Designing a minibinder against the toxin CcdB

The target is the toxin CcdB from Sphingobium: MARFGVYRLPDDSLVLDCQSDYVDHLGTRLVVPLLHPGTMPAALPALHPCFDIDGERLMMATHLAGAVHSRLLKNPVTMLHHHHAIMRAIDTLLTGF

The starting binder has this sequence: HMKEAKELAREAFEEAREKGIRDPVEVAEIYRRKLKENGYSDGLAEALADLLREHYQRHYVNQ

Predicted complex (target, then binder):
Amino acid sequence: MARFGVYRLPDDSLVLDCQSDYVDHLGTRLVVPLLHPGTMPAALPALHPCFDIDGERLMMATHLAGAVHSRLLKNPVTMLHHHHAIMRAIDTLLTGF
Amino acid sequence: HMKEAKELAREAFEEAREKGIRDPVEVAEIYRRKLKENGYSDGLAEALADLLREHYQRHYVNQ
Repeated sequence: MARFGVYRLPDDSLVLDCQSDYVDHLGTRLVVPLLHPGTMPAALPALHPCFDIDGERLMMATHLAGAVHSRLLKNPVTMLHHHHAIMRAIDTLLTGF
Repeated sequence: HMKEAKELAREAFEEAREKGIRDPVEVAEIYRRKLKENGYSDGLAEALADLLREHYQRHYVNQ
């Protein structure tokens, strides 16, 4: 498992691993679902950035951030390199800006 | 109704400021405690607190 990896969960959903490597002992990791655009309001554009992932346009649903067991995050489908946009979304979740 | 993560983060920043706490790890611990007190699981509280530590480090410690 690696930060900013995209993983497919057993329910066939895609999630983005947003957990920093600083916290290494939890048995869980914080993930954000990647959803098709248009299923969410666009009130805070920075909160919901979109990325092209394996030919699909997917939205980071940051307001749905949750924890999953680390064992579910074994083989990433791909790695995202949009670090600034991802961290901006997380900052917006924490502060509302 | 559970308080939102952003409301608890603001409360943690205010408590840290009132107590003169400037260490990102200590500020994040305040947040983690507030999250737990407000119904967040151990795993989620720890992960969110670490994200706040990173945010604080980027935006406040270097000022």

All structures and binding outcomes here are computed predictions, and none comes from a measurement.

What does E54S do? In the binder's third helix, E54 forms a salt bridge with the target's R3.

Prediction: The variant scores below the starting design, which stays. The model finds no reliable bound arrangement. Serine is short and uncharged, so losing the salt bridge is the likely cause.

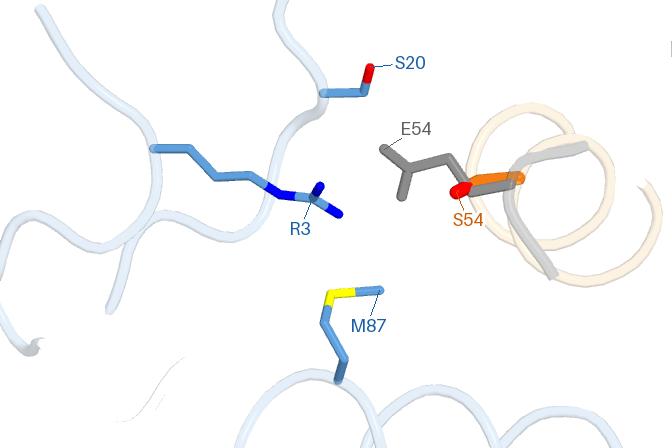
E54S near the target's R3, S20 and M87, with the old side chain in gray, the new one in orange and target residues in blue. The close-ups each come from a single predicted structure, whose polar contacts are dashed; the description keeps to bonds found in a majority of the models.

How do V25G, A47V and R53Y fare together? The binder's V25, in the second helix, has no lasting target contact. In the third helix, A47 rests against the target's L30, and R53 against its Y22.

Prediction: Binding is expected to be much weaker, and the binder's placement becomes uncertain. Valine may crowd the target's L30, glycine may loosen the second helix, or tyrosine may be a poor substitute for arginine.

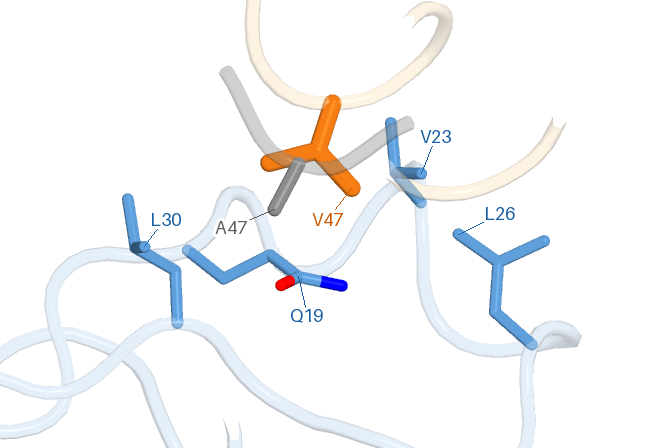
A47V with the target's Q19, V23, L26 and L30.

What about H59V? This histidine, late in the binder's third helix, makes no consistent contact with the target.

Prediction: The variant scores about level with the starting design and is not kept. Valine makes no consistent contact either, which probably explains the indifference.

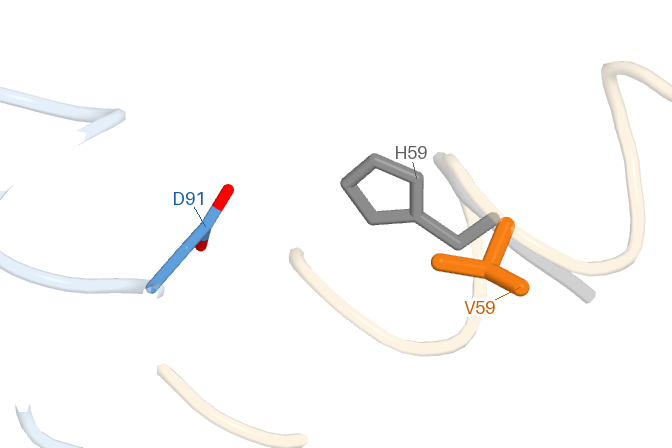
H59V with the target's D91.

What happens with A47G? This removes the methyl group that the binder's third helix sets against the target's L30.

Prediction: The variant is predicted to bind much more tightly and becomes the best design so far. G47 only grazes the target's Q19 and L30, but contacts appear elsewhere. The binder's D50 gains a hydrogen bond to the target's Q19, R53 gains one to the target's S20, and H55 settles against the target's L94. Glycine usually costs a helix some stability, but here it may let the helix sit closer, bringing other side chains within reach of their partners.

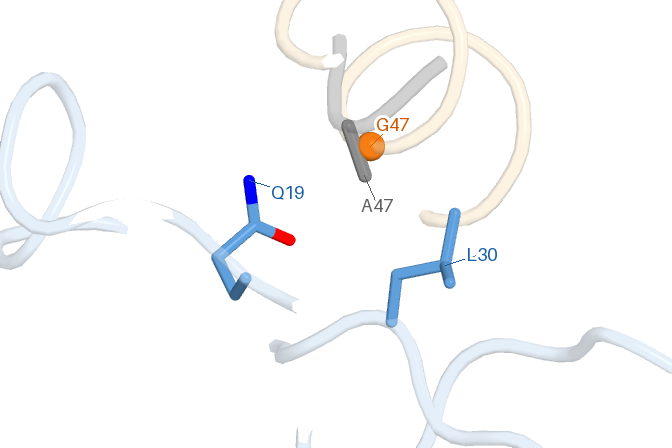
A47G with the target's Q19 and L30.

What comes of A9V, R53Y and E54G? The binder's A9, in the first helix, brushes the target's L94. R53 hydrogen-bonds to the target's S20 and lies against its Y22, while E54 pairs with the target's R3.

Prediction: This combination scores far below the best design so far, with no dependable placement on the target. The lost salt bridge is a plausible contributor, given E54S, though the other mutations may matter too.

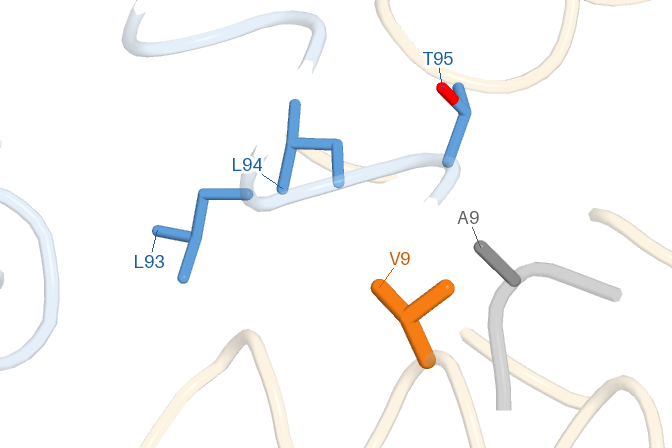
A9V with the target's L93, L94 and T95.

How does the binder respond to L44Y, E46D and E54W? All lie in its third helix, where L44 meets the target's G66, E46 leans on the target's L26, and E54 makes the salt bridge.

Prediction: The variant is predicted to bind far more weakly, and its position is unresolved. Tryptophan cannot supply the negative charge for the target's R3. Tyrosine may also be too large against the target's G66, where the surface is essentially backbone. Their individual effects are unknown.

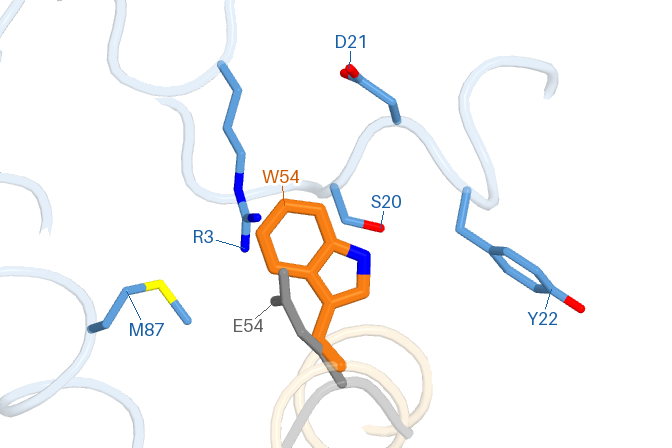
E54W, overlaid on the earlier design's pose, with the target's R3, S20, D21, Y22 and M87.

What is the effect of L48H? The binder's L48, in the third helix, makes a hydrophobic contact with the target's L30.

Prediction: The variant falls far below the best design so far, and no convincing complex emerges. Histidine's flat, polar ring is probably a poor match for a spot where two leucines meet, since burying its nitrogens without hydrogen-bond partners is costly.

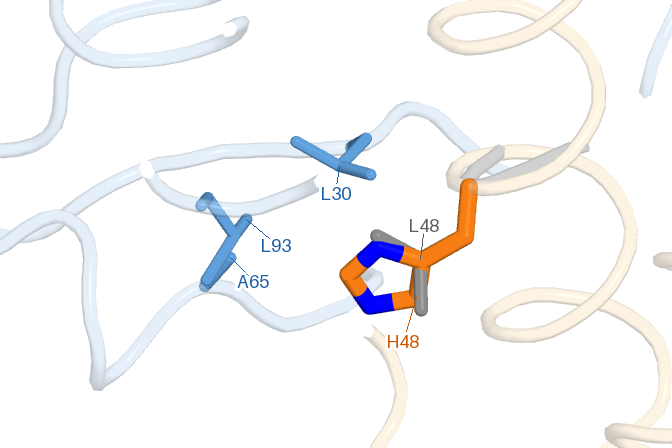
L48H, overlaid on the earlier design's pose, with the target's L30, A65 and L93.

What does R53E change? It reverses the charge of the binder residue that hydrogen-bonds to the target's S20 and lies along its Y22.

Prediction: Much weaker binding is expected, and the model cannot place the binder with confidence. Arginine offers a long side chain ending in a flat group that donates hydrogen bonds and sits well against aromatic rings. Glutamate probably cannot reproduce that fit.

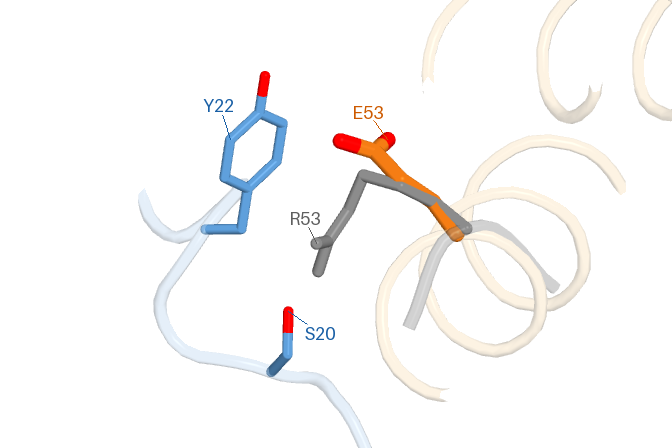
R53E, overlaid on the earlier design's pose, with the target's S20 and Y22.

Where do H1S, K6S and E46D lead? The binder's H1, at the start of the chain, has no regular target contact. K6, in the first helix, touches the target's T95, and E46 touches its L26.

Prediction: The variant scores above the best design so far and replaces it, carrying all three mutations forward. S1 remains without a partner, while S6 and D46 touch the same target residues as their predecessors. The contacts do not explain the gain, and no one mutation can be credited.

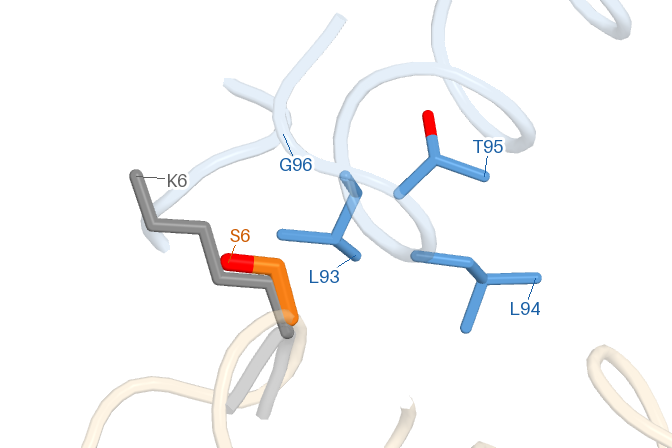
K6S with the target's L93, L94, T95 and G96.

What about A5P with N62D? The binder's A5, early in the first helix, lightly touches the target's L93 and L94. N62, in the binder's tail, has no persistent contact.

Prediction: This pair is predicted to bind more tightly, giving a new best design so far. P5 rests against the target's L93, D62 stays free of steady contacts, and the binder's D50 adds a hydrogen bond to the backbone of the target's S20. Proline is often tolerated near the start of a helix, and its nonpolar ring may suit the leucine, although its effect cannot be separated from that of N62D.

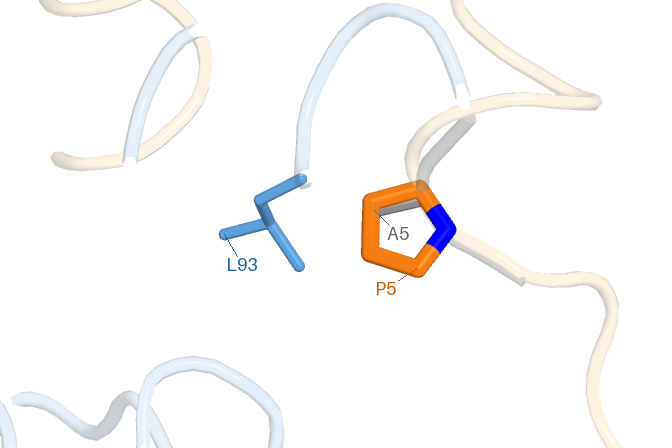
A5P with the target's L93.

How do P5W and R53F fare? The binder's P5 sits on the target's L93, and R53 engages the target's S20 and Y22.

Prediction: The variant scores far below the best design so far and lacks a trustworthy bound position. Phenylalanine cannot make arginine's hydrogen bond, and tryptophan may be too bulky beside the target's L93. Either or both could be responsible.

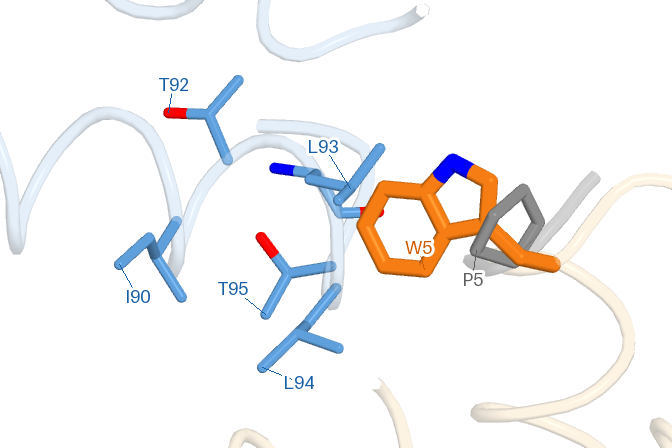
P5W, overlaid on the earlier design's pose, with the target's I90, T92, L93, L94 and T95.

What happens when D46V, D50A and R58W replace charged residues in the binder's third helix? D46 by now has no steady target contact. D50 hydrogen-bonds to the target's Q19 and S20, including the S20 backbone, and touches its V23. R58 forms a salt bridge with the target's D91.

Prediction: The modelled binding is much weaker. V46 only skims the target's L26, A50 keeps just the contact with the target's V23, and W58 finds no lasting partner. The binder's R53 also loses its hydrogen bond to the target's S20. The nonpolar replacements seem to give up many polar interactions for little new packing.

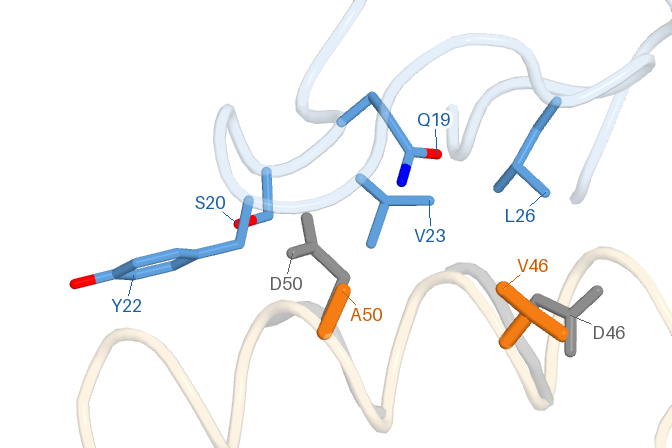
D50A and D46V with the target's Q19, S20, Y22, V23 and L26.

What do R53K and E54K do together? The binder's R53 contacts the target's S20 and Y22, and E54 is paired with the target's R3.

Prediction: The variant lands far below the best design so far, with no clear docking position. K54 would bring a positive charge toward the target's R3, likely turning attraction into repulsion. K53 keeps arginine's charge but lacks its flat tip, and this pairing cannot show whether that matters.

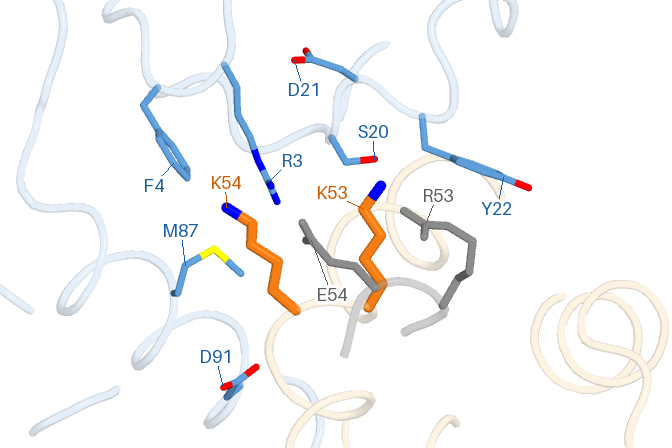
R53K and E54K, overlaid on the earlier design's pose, with the target's R3, F4, S20, D21, Y22, M87 and D91.

What does R53F do alone? It puts an aromatic ring where the binder's arginine lies against the target's Y22 and hydrogen-bonds to its S20.

Prediction: The variant is predicted to bind far more weakly, again without a reliable placement. This mutation alone is therefore enough for a large loss. With R53E, it suggests that neither a ring nor a charge of the opposite sign can replace arginine's reach and hydrogen bonding.

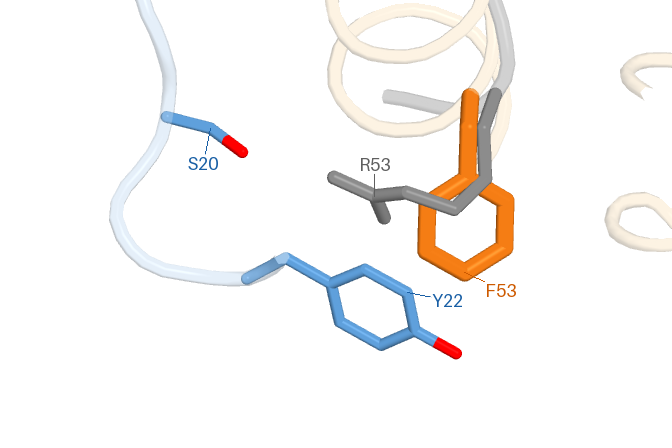
R53F, overlaid on the earlier design's pose, with the target's S20 and Y22.

How do S6T and D50P play out? The binder's S6 touches the target's T95. D50, midway along the third helix, hydrogen-bonds to the target's Q19 and S20 and meets its V23.

Prediction: The variant scores far below the best design so far, despite some new contacts. T6 hydrogen-bonds to the backbone of the target's L93 and touches its L94 and T95. The binder's L51 and E54 now meet the target's S20, E54 through a hydrogen bond as well.

However, P50 keeps only the contact with the target's V23. The binder's P5, R53 and H55 also lose, respectively, the contact with the target's L93, the hydrogen bond to its S20 and the contact with its L94. A mid-helix proline may distort the helix as well as removing aspartate's hydrogen bonds, though the two mutations are not tested separately.

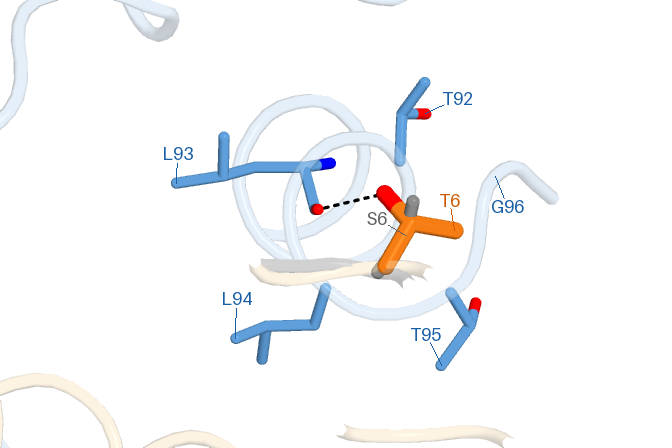
S6T with the target's T92, L93, L94, T95 and G96.

What results from S6Y, D50S and H55K? The binder's S6 touches the target's T95, and D50 engages the target's Q19, S20 and V23. H55, in the third helix, hydrogen-bonds to the target's D91 and nestles against both it and L94.

Prediction: Far weaker binding is expected, and the complex is poorly defined. Serine probably cannot sustain aspartate's hydrogen bonds, lysine lacks histidine's ring, and tyrosine may crowd the target's T95. Which matters most is unclear.

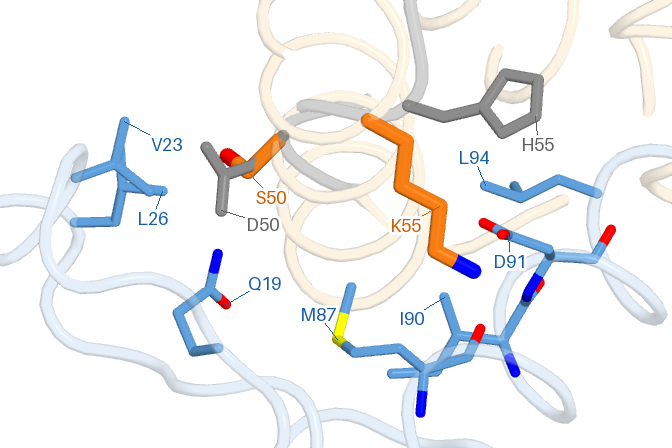
H55K and D50S, overlaid on the earlier design's pose, with the target's Q19, V23, L26, M87, I90, D91 and L94.

The best design overall carries H1S, A5P, K6S, E46D, A47G and N62D. It is predicted to bind much more tightly than the starting design, and its interface is modelled with confidence.

Its sequence is: SMKEPSELAREAFEEAREKGIRDPVEVAEIYRRKLKENGYSDGLADGLADLLREHYQRHYVDQ

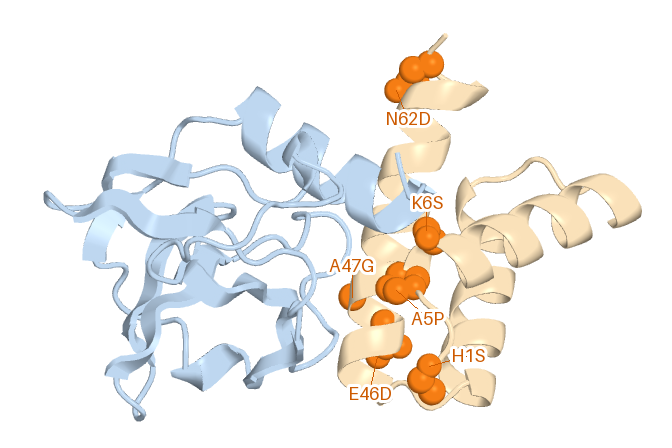
The final complex, with the target in pale blue, the binder in pale orange and side chains that differ from the start as orange spheres.

Against CcdB, the predictions favor a binder whose third helix carries most of the interface, with glycine at position 47 apparently allowing a close approach. They favor nonpolar side chains beside it: L48 and L51 against the target's L30, L51 also against the target's I90, and L44 against its G66. From the other helices, the binder's P5, S6 and Y31 meet the target's L93, T95 and L94, respectively. Compact residues at positions 5 and 6 are favored, though only as parts of combined changes.

The favored polar side chains each have a specific partner. The binder's D50 hydrogen-bonds to the target's Q19 and S20, R53 engages the target's S20 and Y22, and E54 pairs with the target's R3. The binder's H55 and R58 both hold the target's D91. Single mutations support keeping L48, R53 and E54, while the case for L44, D50, H55 and R58 rests on contacts and combined mutations. The binder's Y31 and L51 are never varied.

The predictions argue against a polar ring at binder position 48, an acidic or aromatic residue at 53, and losing the negative charge at 54. Less directly, they discourage proline in the middle of the third helix and trading its hydrogen bonds and salt bridges for nonpolar side chains.